The target is a GYD domain-containing protein, and the binder is a nanobody (VHH). The site on the target combines helical residues (R22, A25, D26, S29, E30, I32, R33 and K34), the loop residues P37 and V39, and the strand residues T40, W41 and S44.

Target sequence: MATYLIFTRLGPDSFKDPAEFRQLADRVSEEIRKRCPGVTWKDSYVTLGRYDIVDVVEANDQAEVERAAMIIRALARATTETMVATPWKEFLQRLG

Starting nanobody: EVQVVESGGGLVQPGGSLRLSCAASGFTSDYIIDAMAWYRQAPGNQHERVAYINNDGRTDYRDSVKGRFTISRDNAKNTGYLQMNSLKSEDTAVYYCATGIVERGSGIPGRMYWGQGTQVTVSS

Folding the sequences together gives this model.
Amino acid sequence: MATYLIFTRLGPDSFKDPAEFRQLADRVSEEIRKRCPGVTWKDSYVTLGRYDIVDVVEANDQAEVERAAMIIRALARATTETMVATPWKEFLQRLG
Amino acid sequence: EVQVVESGGGLVQPGGSLRLSCAASGFTSDYIIDAMAWYRQAPGNQHERVAYINNDGRTDYRDSVKGRFTISRDNAKNTGYLQMNSLKSEDTAVYYCATGIVERGSGIPGRMYWGQGTQVTVSS
Repeated sequence: MATYLIFTRLGPDSFKDPAEFRQLADRVSEEIRKRCPGVTWKDSYVTLGRYDIVDVVEANDQAEVERAAMIIRALARATTETMVATPWKEFLQRLG
Repeated sequence: EVQVVESGGGLVQPGGSLRLSCAASGFTSDYIIDAMAWYRQAPGNQHERVAYINNDGRTDYRDSVKGRFTISRDNAKNTGYLQMNSLKSEDTAVYYCATGIVERGSGIPGRMYWGQGTQVTVSS
């Protein structure tokens, strides 16, 4: 089980009004549940700056995280950057 | 602790029928079952999704079972069902129920919880 951070940058064509964004988010969530059943979606944040959304996810299979990122890219017409992350406590425990 | 329990598997002849049940429990009313799915795995093969149903009743089926299998759910009982008709030897597999449980109102995909599996064997 590993933790991943999926950073999403929405494009100019991702949606045209706020109502479209809610529908888009629902479609993305449904497709992730269907195609990526081994990914646990822990938290999501709307962010300011370089990225618009950060998702915190857990999975045993990296391929499912890759698929989730591609679903976001395809359906949201967005770009993503994904990085593996270690919880701070786990990192410290491994040092000792 | 969340539990997902399948039942209804067994041995059946080709052309027969079985009904699988999937009961989910161990979560508070702050959570809902947003989706239920059935997967299957035969020896030597990867898991494959057979049927899927959303909270609002939309369904999706693998082409090889379309018209023969029907997924349904009873939200009041936190229970899903897979009615399997016209069974073929190729349907022989361990069937797993997966439930997508999310915090009410969270708007995220949440987590999928899996049962232990129930054996379905179709043979003459």

Residues are numbered sequentially along each chain, not by an antibody scheme. All structures and binding effects described here are computed predictions, not laboratory measurements. Each mutant is made from, and compared with, the current lead: the best design so far, initially the starting nanobody.

In the binder's CDR3, R111 rests against target T40. What happens when R111E reverses its charge?

Result: A large loss of binding is predicted. The mutant has no reliable pose on the target, which suggests that a negative charge is poorly tolerated here.

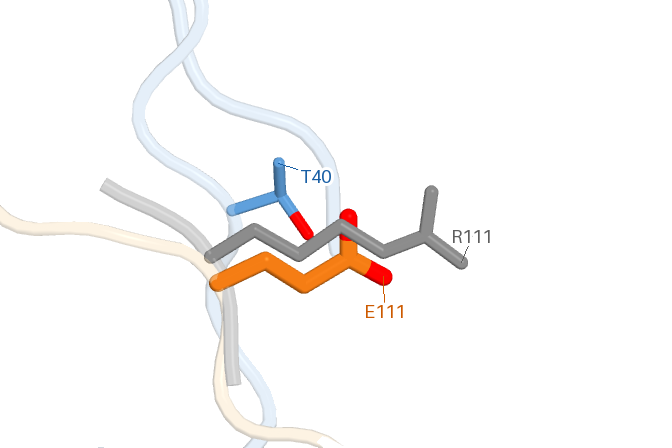
R111E beside target T40, with the old side chain in gray, the new one in orange and the target in blue. Throughout, dashed lines are the polar contacts of just the one model drawn; a bond that most other predictions lack is treated as absent in the text.

Binder R58, in CDR2, forms a salt bridge with target E30. How does R58I fare?

Result: The edit is predicted to weaken binding greatly, and the nanobody's placement becomes uncertain. The cause could be the missing salt bridge or the arrival of a branched, hydrophobic side chain; this mutant cannot separate the two.

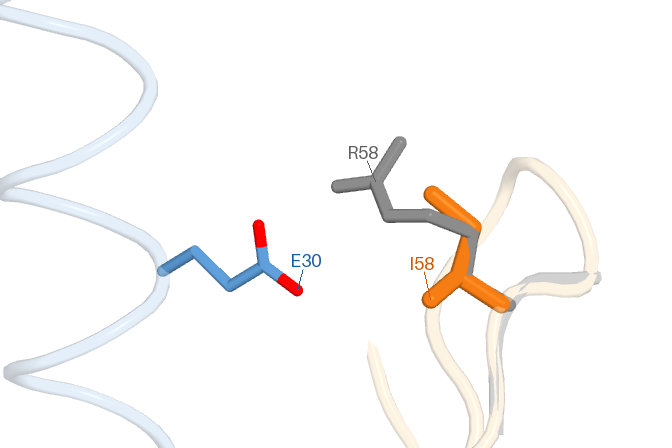
R58I near target E30, with the mutant laid onto the current lead's pose.

I108 in CDR3 lies against target W41, and its backbone hydrogen-bonds to target R33. What does I108N do?

Result: This is a predicted gain, and the mutant becomes the current lead. N108 still meets W41, although the backbone bond is not seen in this model. No added contact explains the gain; a small polar side chain may simply suit the position better.

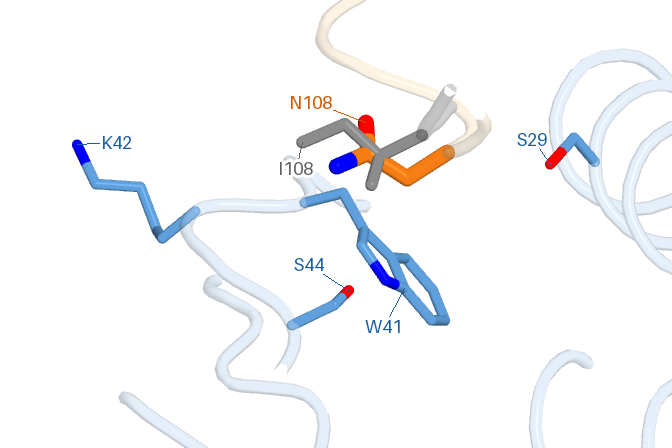
I108N with target S29, W41, K42 and S44.

Next door, binder P109 nestles against target S29, I32 and W41, with a backbone hydrogen bond to R33. What follows from P109M?

Result: Predicted binding is much weaker, and no dependable pose emerges. Proline's compact ring probably both fits between the target's helix and strand and holds CDR3 in shape, which flexible methionine would do poorly.

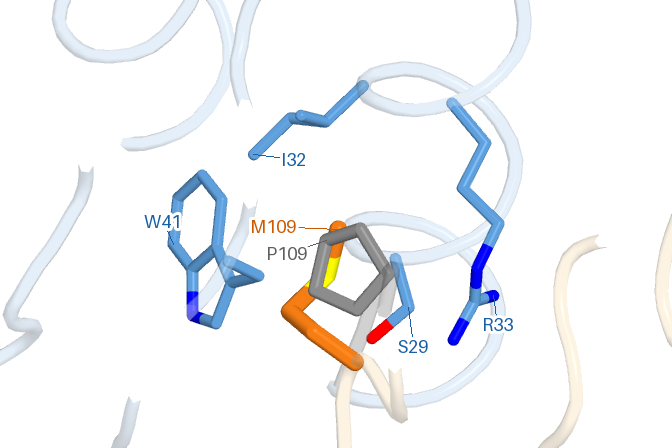
P109M with target S29, I32, R33 and W41.

M112 in CDR3 touches target R33 and P37. What is the effect of M112V?

Result: The predicted loss is large, with no well-defined bound position. Valine is shorter and branches close to the backbone, so it may not reach the surface that methionine covers.

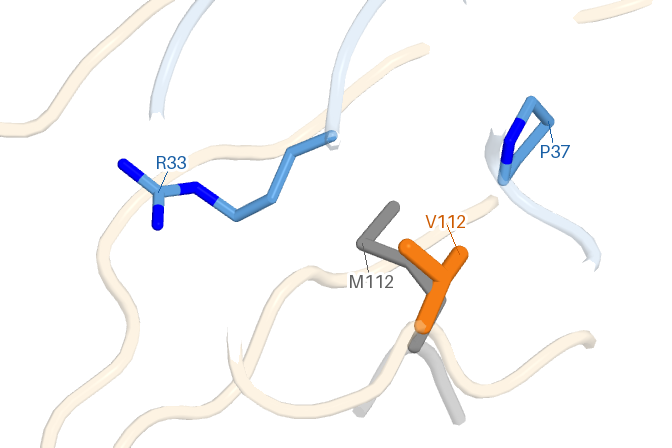
M112V with target R33 and P37.

G107 in CDR3 hydrogen-bonds to target S29 through its backbone. What happens when G107S adds a side chain?

Result: The edit is predicted to strengthen binding greatly, and it joins I108N in the current lead. S107 keeps the backbone bond and adds hydrogen bonds to target R22 and D26. Elsewhere, the backbone of binder G105 gains a bond to R22, while binder W114 loses touch with target P37. The small hydroxyl likely helps by tying the loop to the charged face of the helix.

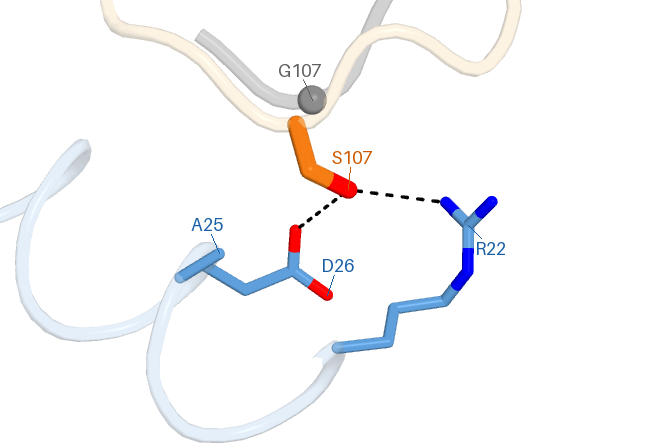
G107S with target R22, A25 and D26.

Binder R111 still leans on target T40. How does R111K compare?

Result: Predicted binding is essentially unchanged, so the current lead keeps arginine. Lysine makes the same contact with T40, suggesting that either long, positive side chain can serve.

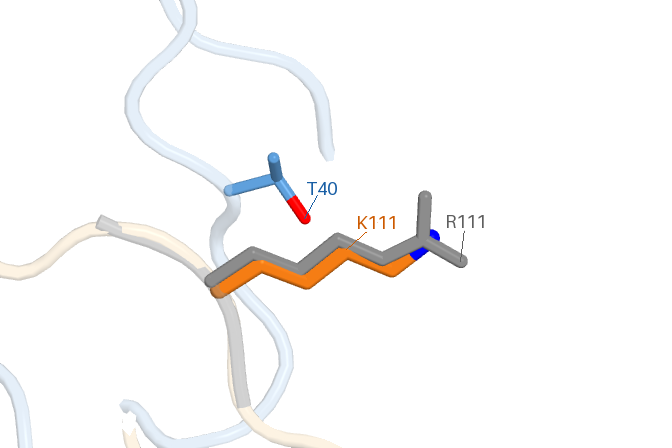
R111K beside target T40.

In CDR1, binder D34 sits against target R33 and forms a salt bridge with it. What does the charge reversal D34K bring?

Result: A gain is predicted, and D34K is carried forward. The binder's new K34 still touches R33, but the salt bridge is gone. The contacts do not explain this outcome, since trading opposite charges for like ones would normally be unfavorable.

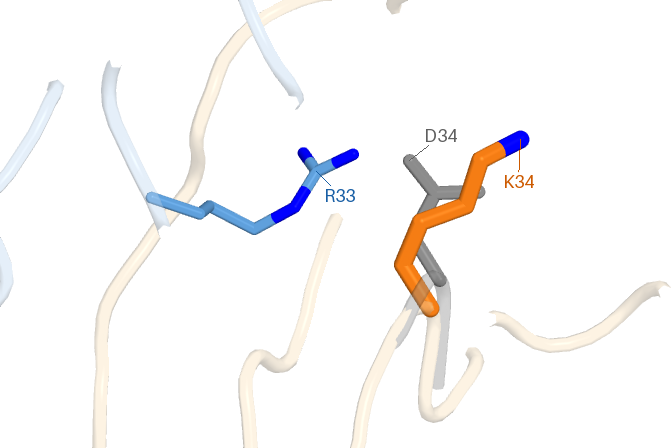
D34K beside target R33.

What if R111L puts a hydrophobic residue at the binder's contact with target T40?

Result: Binding is predicted to weaken sharply, even though leucine still touches T40. Taken with the glutamate and lysine mutants, this suggests that the position needs a long, positively charged side chain, and that contact alone is not enough.

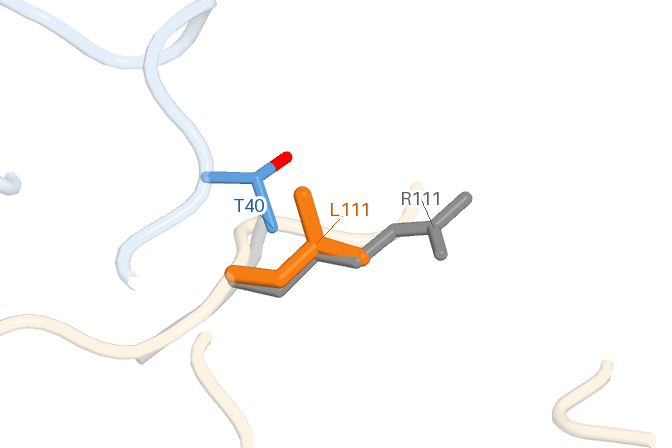
R111L beside target T40.

In the current lead, binder N108 contacts target W41 and shows a backbone hydrogen bond to target R33. How does N108Y fare?

Result: It is a predicted loss. Tyrosine retains both interactions and adds a backbone bond to target S29, so the contacts give no clear reason. Its bulk may be awkward for the loop to accommodate.

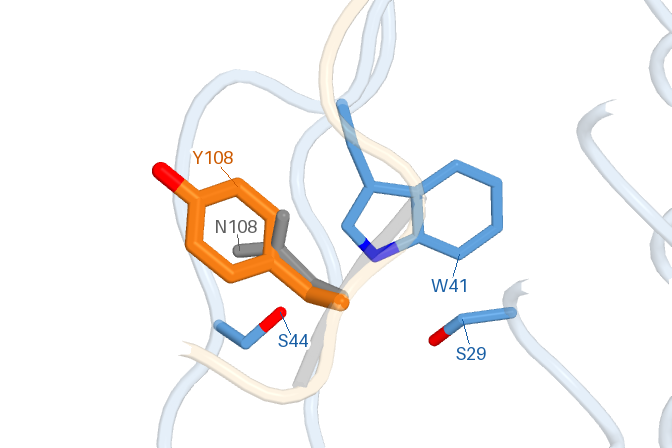
N108Y with target S29, W41 and S44.

Binder M112 now rests on target P37. What comes of M112L?

Result: The edit is predicted to weaken binding, although leucine keeps the P37 contact. As with valine, a branched side chain may follow this surface less well than long, flexible methionine.

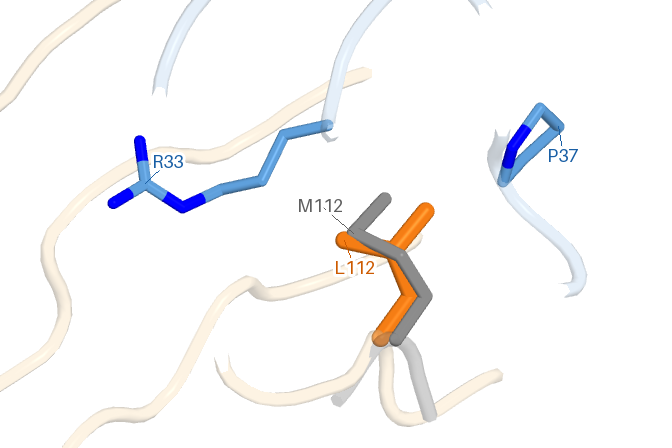
M112L with target R33 and P37.

Back in CDR2, R58 still pairs with target E30. What does R58K change?

Result: Predicted binding stays about level, and the edit is not kept. K58 has no lasting contact with the target. Meanwhile, binder D60 settles against target K34, and the positive charge of binder R49 comes close to that same lysine. The salt bridge to E30 appears dispensable in this design.

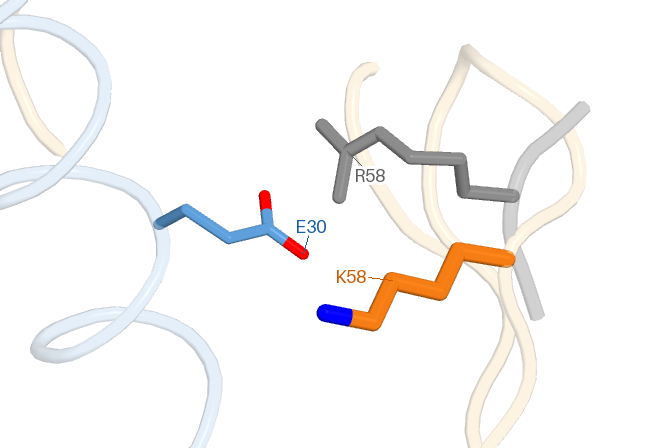
R58K near target E30.

And what if R58S replaces the same partner of target E30 with a small polar residue?

Result: Again there is no appreciable predicted change, and R58 stays. Serine only grazes E30. The earlier loss with isoleucine may therefore reflect its shape or hydrophobicity more than the missing charge, though that edit was made in an earlier lead.

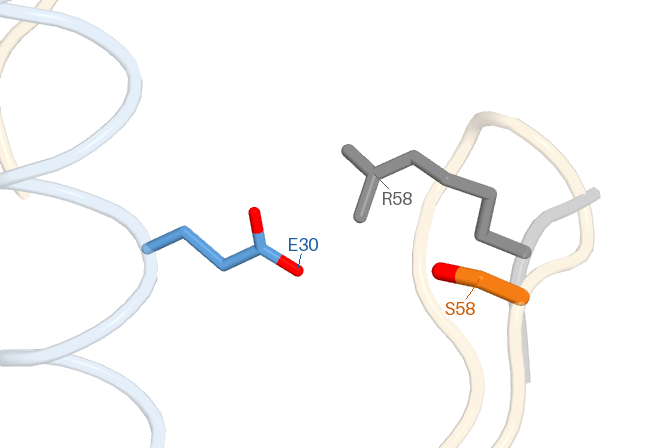
R58S near target E30.

Binder P109 remains seated among target S29, I32 and W41. What is the effect of P109S?

Result: A large loss is predicted, and the complex cannot be modelled with confidence. With both a larger and a small polar replacement faring badly, proline's ring and its restraint on the backbone seem to be what matter.

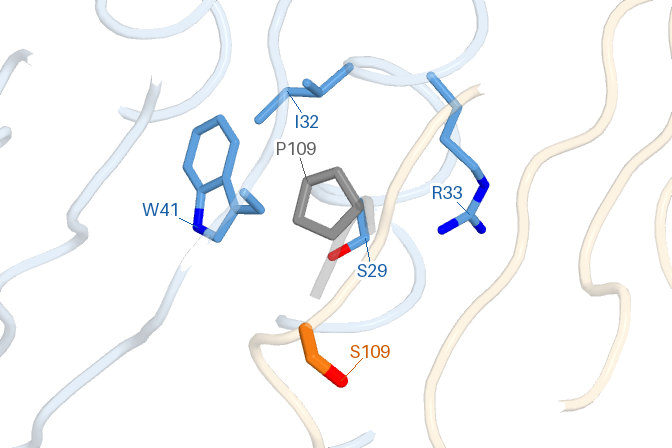
P109S with target S29, I32, R33 and W41, the mutant laid onto the current lead's pose.

Binder N108 lies against target W41, its backbone bonded to target R33. What happens with N108F?

Result: Weaker binding is predicted. Phenylalanine touches target W41, D43 and S44 and makes backbone bonds to S29 and R33, while binder S107 picks up a contact with target A25. The broader contact does not account for the loss. Asparagine outranks isoleucine and both aromatics, which points to a preference for a small polar residue.

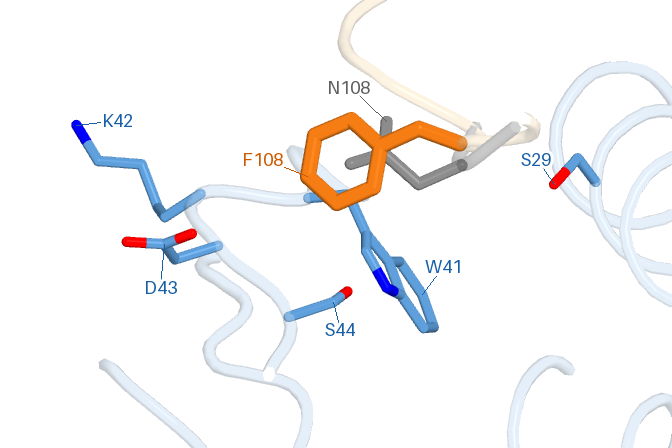
N108F with target S29, W41, K42, D43 and S44.

N54 in CDR2 only brushes target E30 and R33. How does N54K fare?

Result: The edit is predicted to weaken binding greatly. K54 reaches E30 and forms a salt bridge, but binder R58 loses its own bridge to E30, and binder G105 loses its bond to target R22. Since the R58 bridge appears dispensable, a wider disturbance of the interface is the likelier cause.

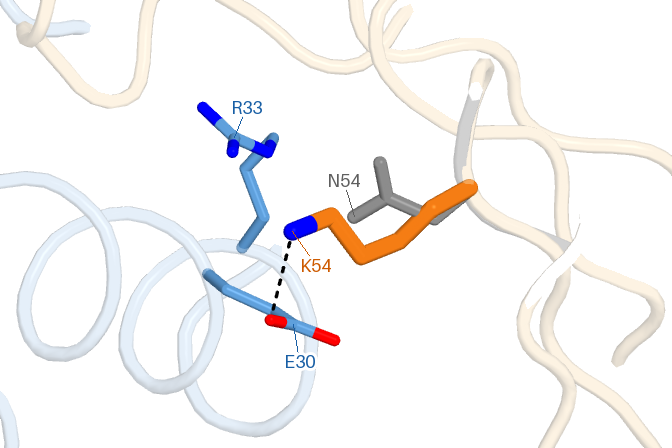
N54K with target E30 and R33.

What happens when M112A shortens the binder side chain that rests on target P37?

Result: The predicted loss is large. Alanine makes only faint contact with target R33 and P37, and binder Y52 no longer lies against target E30. Along with valine and leucine, this suggests that both the reach and the shape of methionine count.

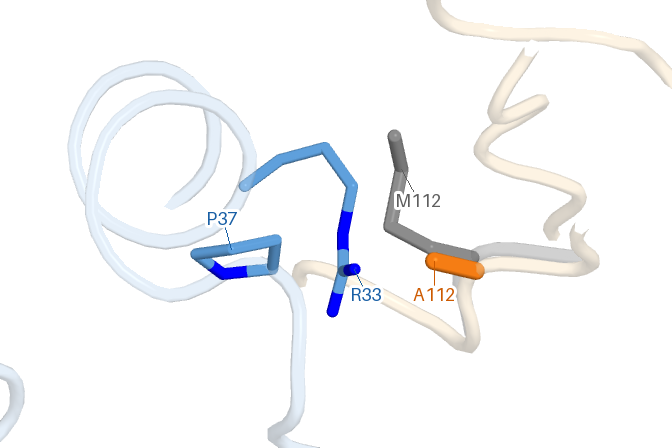
M112A with target R33 and P37.

The best design overall carries D34K, G107S and I108N. It is predicted to bind much more strongly than the starting nanobody, and its interface is modelled with confidence.

Final nanobody: EVQVVESGGGLVQPGGSLRLSCAASGFTSDYIIKAMAWYRQAPGNQHERVAYINNDGRTDYRDSVKGRFTISRDNAKNTGYLQMNSLKSEDTAVYYCATGIVERGSSNPGRMYWGQGTQVTVSS

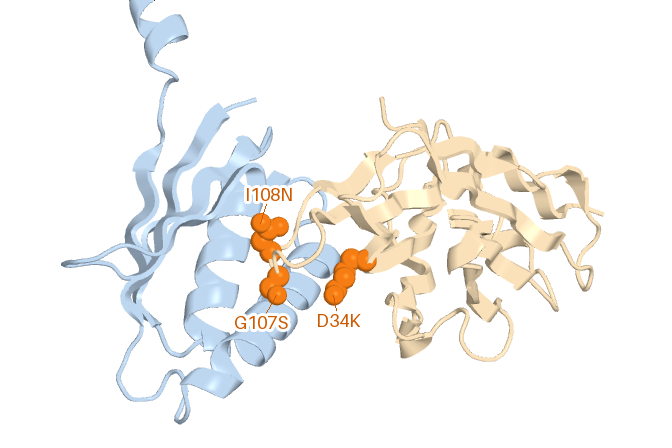
The whole final complex, with the target in pale blue, the binder in pale orange and the side chains changed from the start as orange spheres.

Against this target, the predictions favor a CDR3 that spans helix, loop and strand. They prefer serine at binder position 107, hydrogen-bonding to target R22 and D26, and small, polar asparagine at 108, beside target W41. Proline at 109 fits among target S29, I32 and W41. Position 111 calls for arginine or lysine over target T40, and 112 for methionine on target P37. Binder G110 pairs backbone to backbone with target W41, and binder R49, Y52 and D60 gather around target K34, though none of these positions is varied here.

Outside CDR3, the predictions favor lysine over aspartate at binder position 34 and accept arginine, lysine or serine at 58. They disfavor replacing P109 or M112, and they count against glutamate or leucine at 111, bulky hydrophobic or aromatic residues at 108, isoleucine at 58 and lysine at 54. An extra contact or salt bridge does not by itself mean stronger predicted binding, so each edit is best judged across the whole interface.